# Side-chain swaps in a minibinder against a polyketide cyclase

The starting design was a largely helical, 80-residue minibinder modelled against a polyketide cyclase from Actinomycetes.

Target: MSDQITVTRTVPASPAQLFALLSTPTRHQEIDSADMLRGVEGATEIGGVGDEFVMNMHNGDLGDYQMRNTVTSFDPDRVIGWAPSMHPIDAKKDTIGDVRAEGHTYTWHLEPEGDGTKVTQVYDWSGVQDQGFRGFFPMLTEDQLADSIEKAGRAASS

Starting binder: MILTREEVLEFIDLQREFVSNFKDKKLKDNFFNHLDVYEKFVKENADSYSTRDINNFIDDYDAKHGTSIKKFQWLLFVHQ

Modelled complex:
């Protein structure tokens, strides 16, 4: 059974431009295709594996909540990735019960290609331990992941 | 990505387990109703489904029933 989706697209922004955007969480709203991001708490720039940034979120069914993103990969201009989890993990237990929505990762691989970048995004849920939560993967499509790459290319080259 | 009918039915069983923990009655009922319709669709239509097929089903379901099944699922997967 598949545990990941991988999407590759080439964009005109350089690896350095893309890495600068991705390592700056306050810029993540520029590539938010779901219109759910409402701002960042904590660190303004990612500096390495283990760094955390807390994103304020809004959804019509859950209202306002927070996601903690822990950096899982960090190689300047080449790789950056993080693992989201509900913050605190039990914040919505009165709505969704004792569910651990964590263990999945998003990782961006940046490879120079001409004047731009061949971007590969890996969406991986092999680390999800809550079996019920695993049943919701993959809820993102290849098209949705590709859309975030295209948005990042435009945002990074401005 | 292409999933067999059996794989999608296994995911539906896992989703029922997830939803069984919900405390909010309206959200729980909305999801169970969705999963019942989704399971019937999966059993009756094809031997396999693309992720696009699955997302189109959810979009059509939400439009028809005035629900936000797709948006709720999306919120558990923040990509930055």
């Amino acid at each position: 059974m598949s545990d990941q989706i991988t999407v590759t697209r080439t964009v005109p922004a350089s690896p350095a431009q893309l890495f600068a955007l991705l390592s700056t969480p306050t810029r993540h709203q520029e590539i938010d295709s779901a219109d759910m991001l409402r701002g960042v708490e904590g660190a303004t720039e990612i500096g390495g594996v283990g760094d955390e940034f807390v994103m304020n979120m809004h959804n019509g069914d859950l209202g306002d909540y927070q996601m903690r993103n822990t950096v899982t990969s960090f190689d300047p201009d080449r790789v950056i990735g993080w693992a989201p989890s509900m913050h605190p993990i039990d914040a919505k237990k009165d709505t969704i019960g004792d569910v651990r929505a964590e263990g999945h990762t998003y990782t961006w691989h940046l490879e120079p290609e001409g004047d731009g970048t061949k971007v590969t995004q890996v969406y991986d849920w092999s680390g999800v331990q809550d079996q019920g939560f695993r049943g919701f993967f993959p809820m993102l499509t290849e098209d949705q992941l590709a859309d975030s790459i295209e948005k990042a290319g435009r945002a990074a080259s401005s | 990505m292409i999933l067999t009918r059996e794989e999608v039915l296994e995911f539906i069983d896992l989703q029922r387990e997830f939803v069984s923990n919900f405390k909010d009655k309206k959200l729980k009922d909305n999801f169970f109703n969705h999963l019942d319709v989704y399971e019937k669709f999966v059993k009756e239509n094809a031997d396999s489904y693309s992720t696009r097929d699955i997302n189109n089903f959810i979009d059509d379901y939400d439009a028809k029933h005035g629900t936000s099944i797709k948006k709720f699922q999306w919120l558990l997967f923040v990509h930055q």

The binder's first helix lay along the target helix spanning Q131 to F136, and the following loop paired its backbone with target T95. Binder helix 3 made polar contacts with target E142 and D143, while helix 4 and the tail reached a largely hydrophobic surface including target M36, L62, Y65 and M139.

All structures and binding effects here were computed rather than measured, and may be mistaken. Each variant made one swap in the current lead, the best binder up to that point, and was compared with it.

## Q15Y

Q15Y was strongly disfavored by the calculation. In helix 1, the glutamine had hydrogen-bonded to the backbone of target G135 and rested against G135 and F136. Tyrosine yielded no reliable pose, and its rigid ring probably could not reproduce that bond.

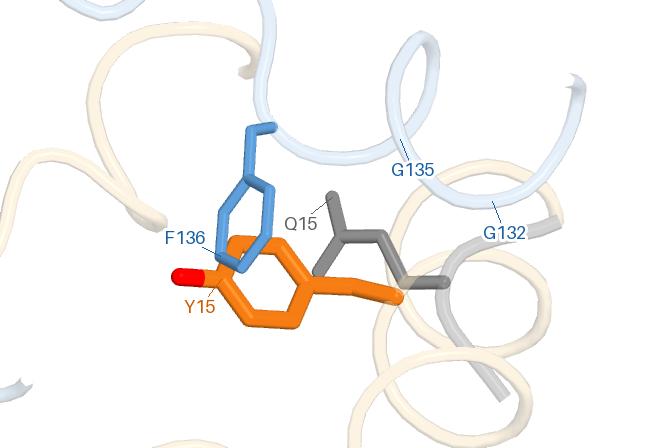
Q15Y near target G132, G135 and F136, with the old side chain gray, the new one orange and target residues blue. Dashes in these pictures mark polar contacts in a single prediction; the text goes by what most predictions agree on, which may be fewer bonds.

## L75P

The L75P variant ranked worse. This helix 4 leucine had touched target M36, N59, L62 and Y65, with a backbone hydrogen bond to Y65. The variant's placement was uncertain, but proline, which lacks an amide hydrogen, may have distorted the helix.

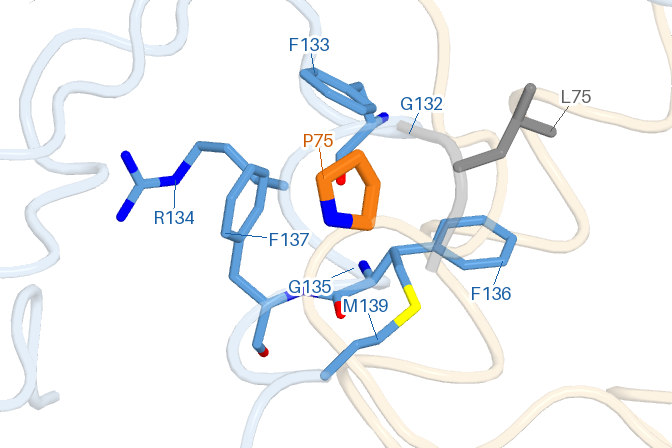
L75P laid onto the earlier design's pose, with target G132 to F137 and M139.

## F18Y

F18Y left predicted affinity about the same and was not kept. Either ring reached from helix 1 to target V99, G132, F133 and F136, and the hydroxyl found no new partner. Elsewhere, binder L27 lost contact with target D61, and binder F77 lost its backbone bond to target Y106.

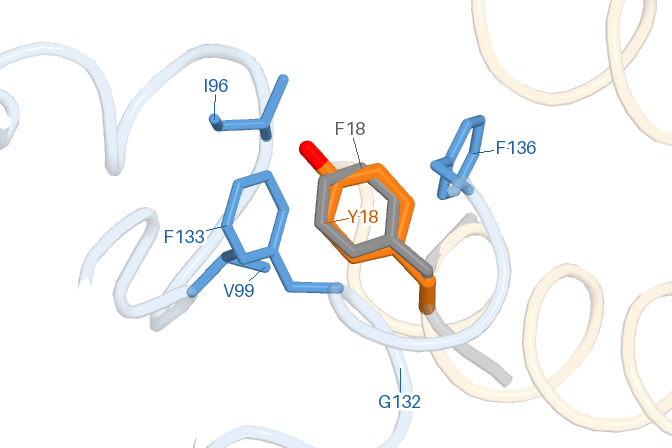
F18Y among target V99, G132, F133 and F136.

## Q15L

With Q15L, predicted affinity decreased sharply, and no dependable pose emerged. Leucine is near glutamine in size, but its side chain cannot hydrogen-bond to target G135. Together with the tyrosine result, this suggested that the site needed a precisely placed polar group.

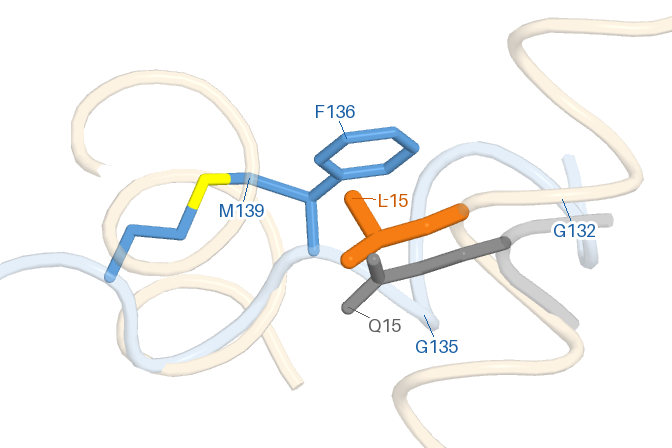
Q15L overlaid on the earlier design's pose, beside target G135, F136 and M139.

## S68G

The calculation disfavored S68G. This loop serine had only grazed target D61, so contacts explained little, and the variant could not be placed reliably. Glycine may have loosened the loop leading into helix 4.

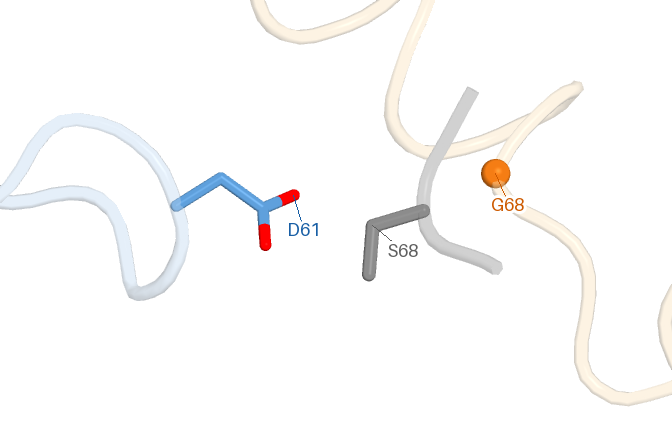
S68G beside target D61.

## L14T

L14T ranked far worse. Leucine had extended from helix 1 to cover target Q131 and G135, whereas threonine gave no trustworthy pose. Shorter, more polar and less suited to helices, it probably covered that patch poorly.

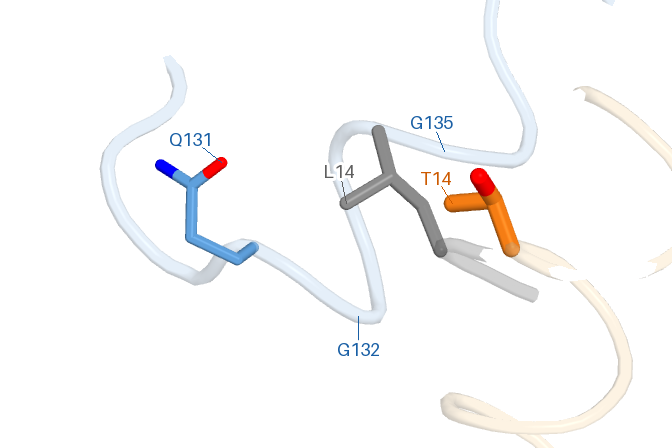
L14T with target Q131, G132 and G135.

## L75A

The modelled interface improved greatly with L75A, which became the current lead. Alanine kept the contact with target N59 and the backbone bond to target Y65, while shedding the packing against M36, L62 and Y65. Binder K23 also stopped packing against target T95.

Fewer contacts need not mean a poorer design. Leucine may have crowded this site, and alanine could relieve that crowding while supporting the helix, as proline would not.

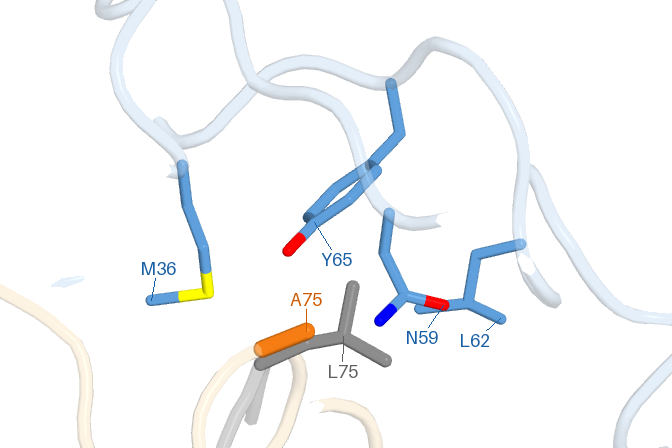
L75A among target M36, N59, L62 and Y65.

## F77D

Predicted affinity decreased steeply with F77D. In the current lead, this tail phenylalanine lay against target F133 and F136. Aspartate left the pose unresolved, plausibly because it replaced aromatic packing with a charge that is costly to bury.

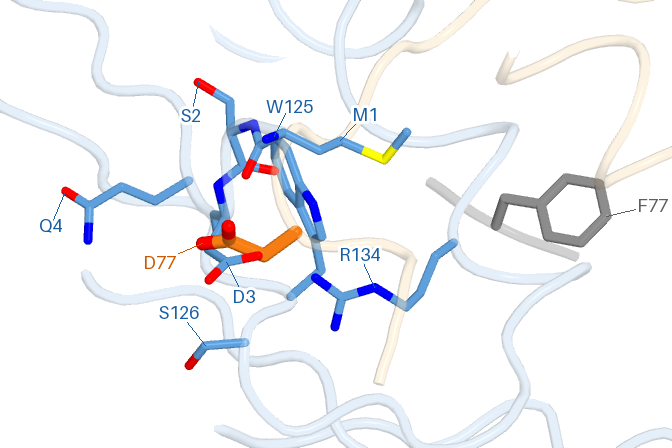
F77D superimposed on the earlier design's pose, with target M1 to Q4, W125 and R134.

## H79Y

H79Y ranked about level with the current lead and was set aside. Histidine and tyrosine alike bonded to target Y106 through the binder's tail backbone, an interaction that need not depend on the side chain.

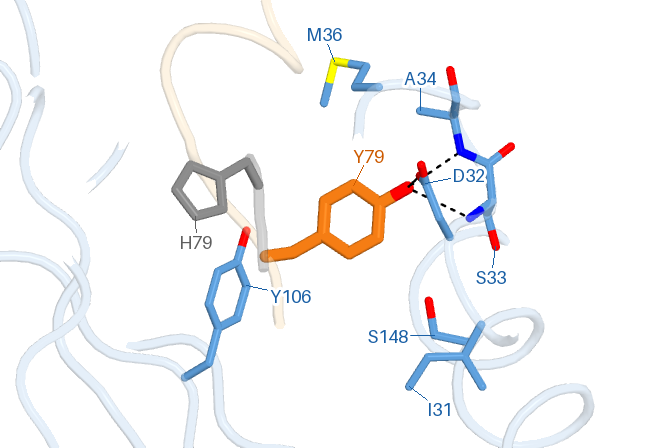
H79Y near target I31 to A34, Y106 and S148.

## I58W

With I58W, the modelled interface deteriorated. Isoleucine in helix 3 had nestled against target L140, but tryptophan merely brushed target M139. Binder V78 picked up contact with target L140, apparently too little to offset a poorly fitting ring.

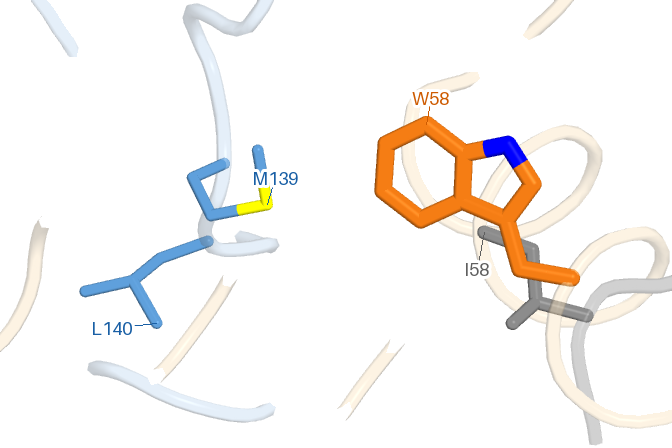
I58W beside target M139 and L140.

## N21R

N21R increased predicted affinity and joined L75A in the current lead. At the end of helix 1, asparagine had scarcely reached target I96 and G97. The longer, positively charged arginine formed a salt bridge with target D130 and a hydrogen bond to the backbone of target D98.

Binder A75 also gained packing against target Y65. These gains seemingly outweighed a new close approach between the negative charges of binder E17 and target D130.

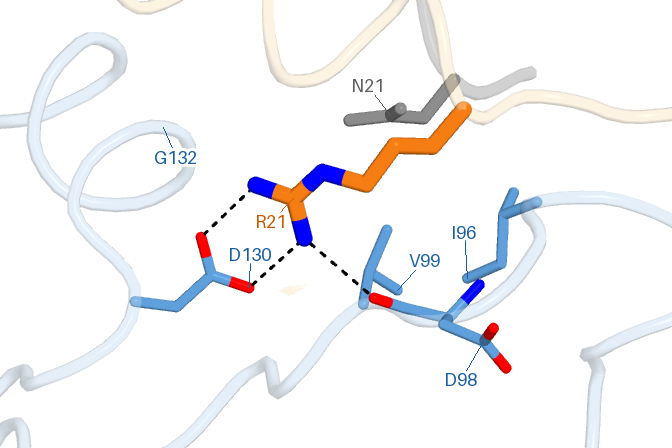
N21R with target I96, D98, V99 and D130.

## F11N

The calculation strongly favored F11N, and it was carried forward with L75A and N21R. Phenylalanine in helix 1 had contacted target M1 and G135. Asparagine stayed against G135 and added a hydrogen bond to the backbone of target F137.

Binder L3 and E7 now met target M1, and L3 also reached target P138. The small amide probably suited the exposed target backbone while letting its neighbors settle closer.

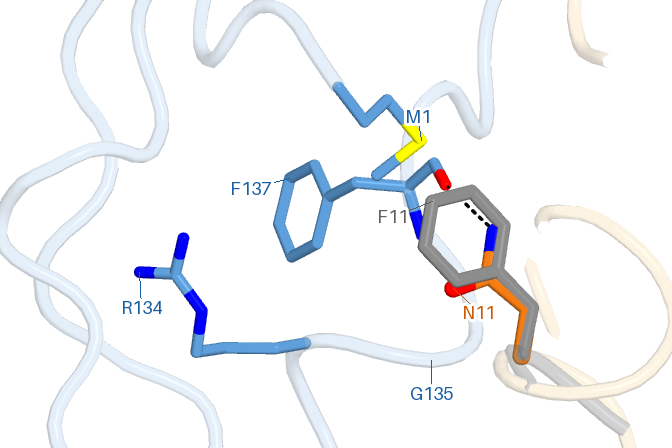
F11N near target M1, R134, G135 and F137.

## D24S

D24S made little difference to the ranking and was not adopted. This loop position retained its packing and backbone-to-backbone bond with target T95, neither of which required a charge. A new contact between binder V78 and target L140 brought no evident benefit.

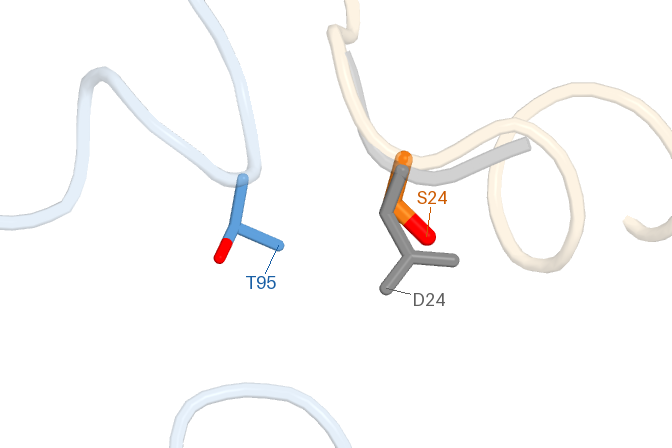
D24S beside target T95.

## F31M

Predicted affinity held steady with F31M, so phenylalanine stayed. The flexible methionine in helix 2 settled against target F136, which the ring had only skimmed in the current lead, but closer contact earned no clear advantage.

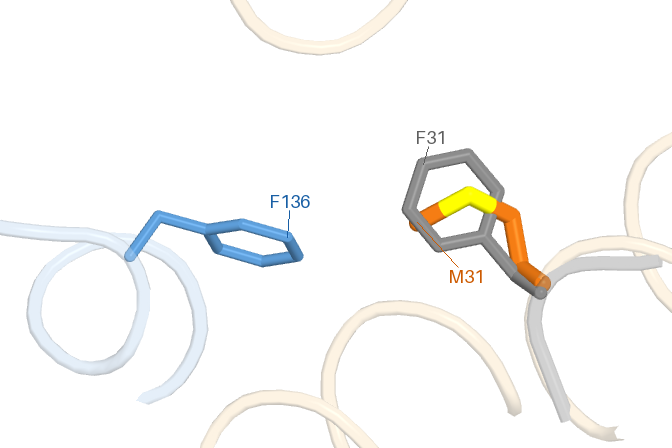
F31M next to target F136.

## D24N

The calculation was indifferent to D24N, leaving the current lead in place. Like serine, asparagine preserved the packing and backbone pairing with target T95, again suggesting that the loop's shape mattered more than its charge.

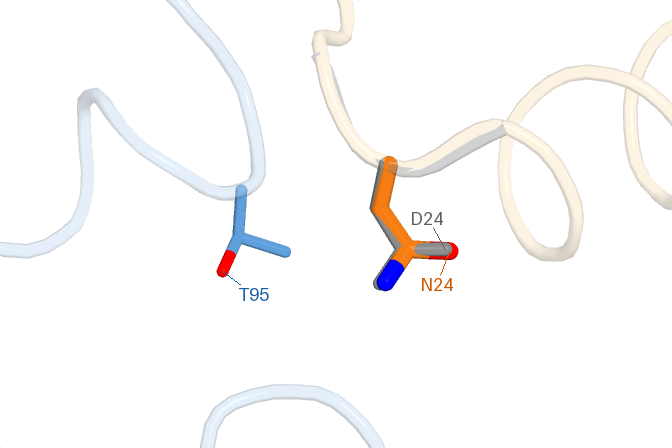
D24N alongside target T95.

## Q80H

Q80H ranked about the same and was not retained. The terminal glutamine had leaned on target Y106 and W108. Histidine instead hydrogen-bonded to target H28 and N69 and packed against H28, F53, M55 and W82.

Binder N55 gained a bond to the backbone of target M139, and binder L76 met target A101, but binder T51 lost its bond to target E142. Gains and losses may have cancelled.

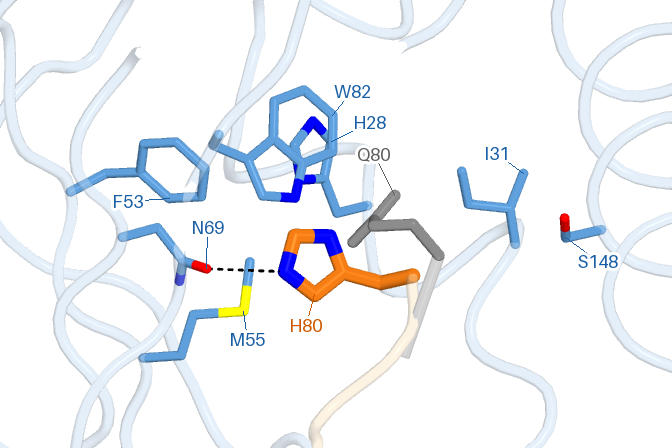
Q80H among target H28, F53, M55, N69 and W82.

## V19D

V19D was heavily disfavored by the calculation. This helix 1 valine had made only glancing contact with target F136, too little to explain the drop, and aspartate produced no credible pose. A charge here may have disrupted the binder's own hydrophobic packing.

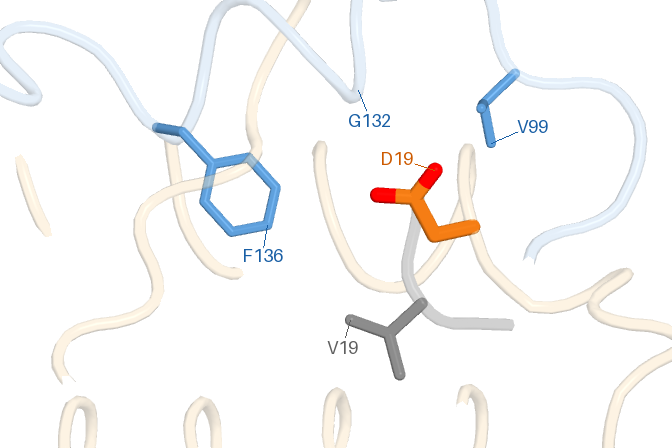
V19D laid onto the earlier design's pose, with target V99, G132 and F136.

## T51Y

T51Y decreased predicted affinity. Tyrosine in helix 3 kept threonine's packing against target P138 and T141 but lost the hydrogen bond to target E142. Its bulk may also have shifted the binder: binder M1 parted from target I5, binder L3 left target P138, and binder N11 lost its bond to target F137.

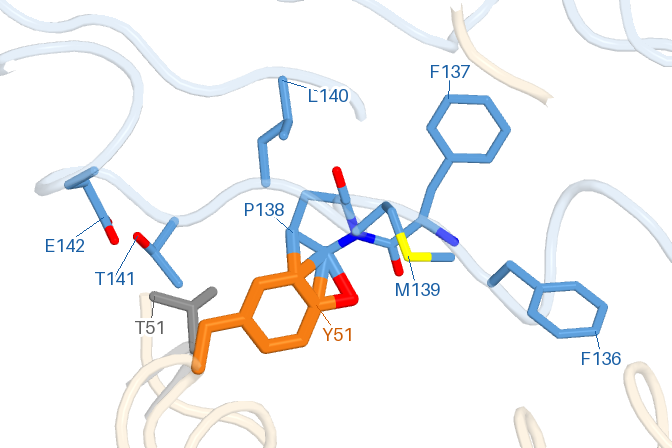
T51Y beside target F136 to E142.

## The design with F11N+N21R+L75A

The best design overall carried F11N+N21R+L75A. It ranked far better than the start, and its interface was predicted with confidence.

Final binder: MILTREEVLENIDLQREFVSRFKDKKLKDNFFNHLDVYEKFVKENADSYSTRDINNFIDDYDAKHGTSIKKFQWALFVHQ

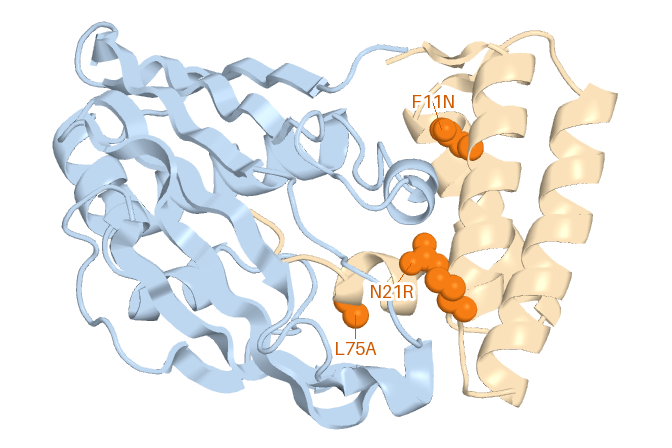
The whole final complex, with the target pale blue, the binder pale orange and side chains that differ from the start as orange spheres.

## What this target wants from a binder

Along helix 1, the predictions favored amides at binder positions 11 and 15, bonding to the backbone of target F137 and G135. Beside them, they favored leucine at 14, accepted either phenylalanine or tyrosine at 18, and preferred a long, positive side chain at 21 to reach target D130.

Elsewhere on the binder, they favored a small hydrogen-bonding residue at 51 for target E142, isoleucine over tryptophan at 58, a small helix-forming residue at 75, and a hydrophobic ring at 77, which finally rested on target M139. Binder F72, Q73 and W74 also lined the interface but were never varied. Positions 24, 31, 79 and 80 tolerated the swaps tried.

The predictions argued against aspartate at binder positions 19 and 77, glycine at 68, proline at 75, threonine at 14, and any trade of a well-placed hydrogen bond for hydrophobic bulk at 11, 15 or 51.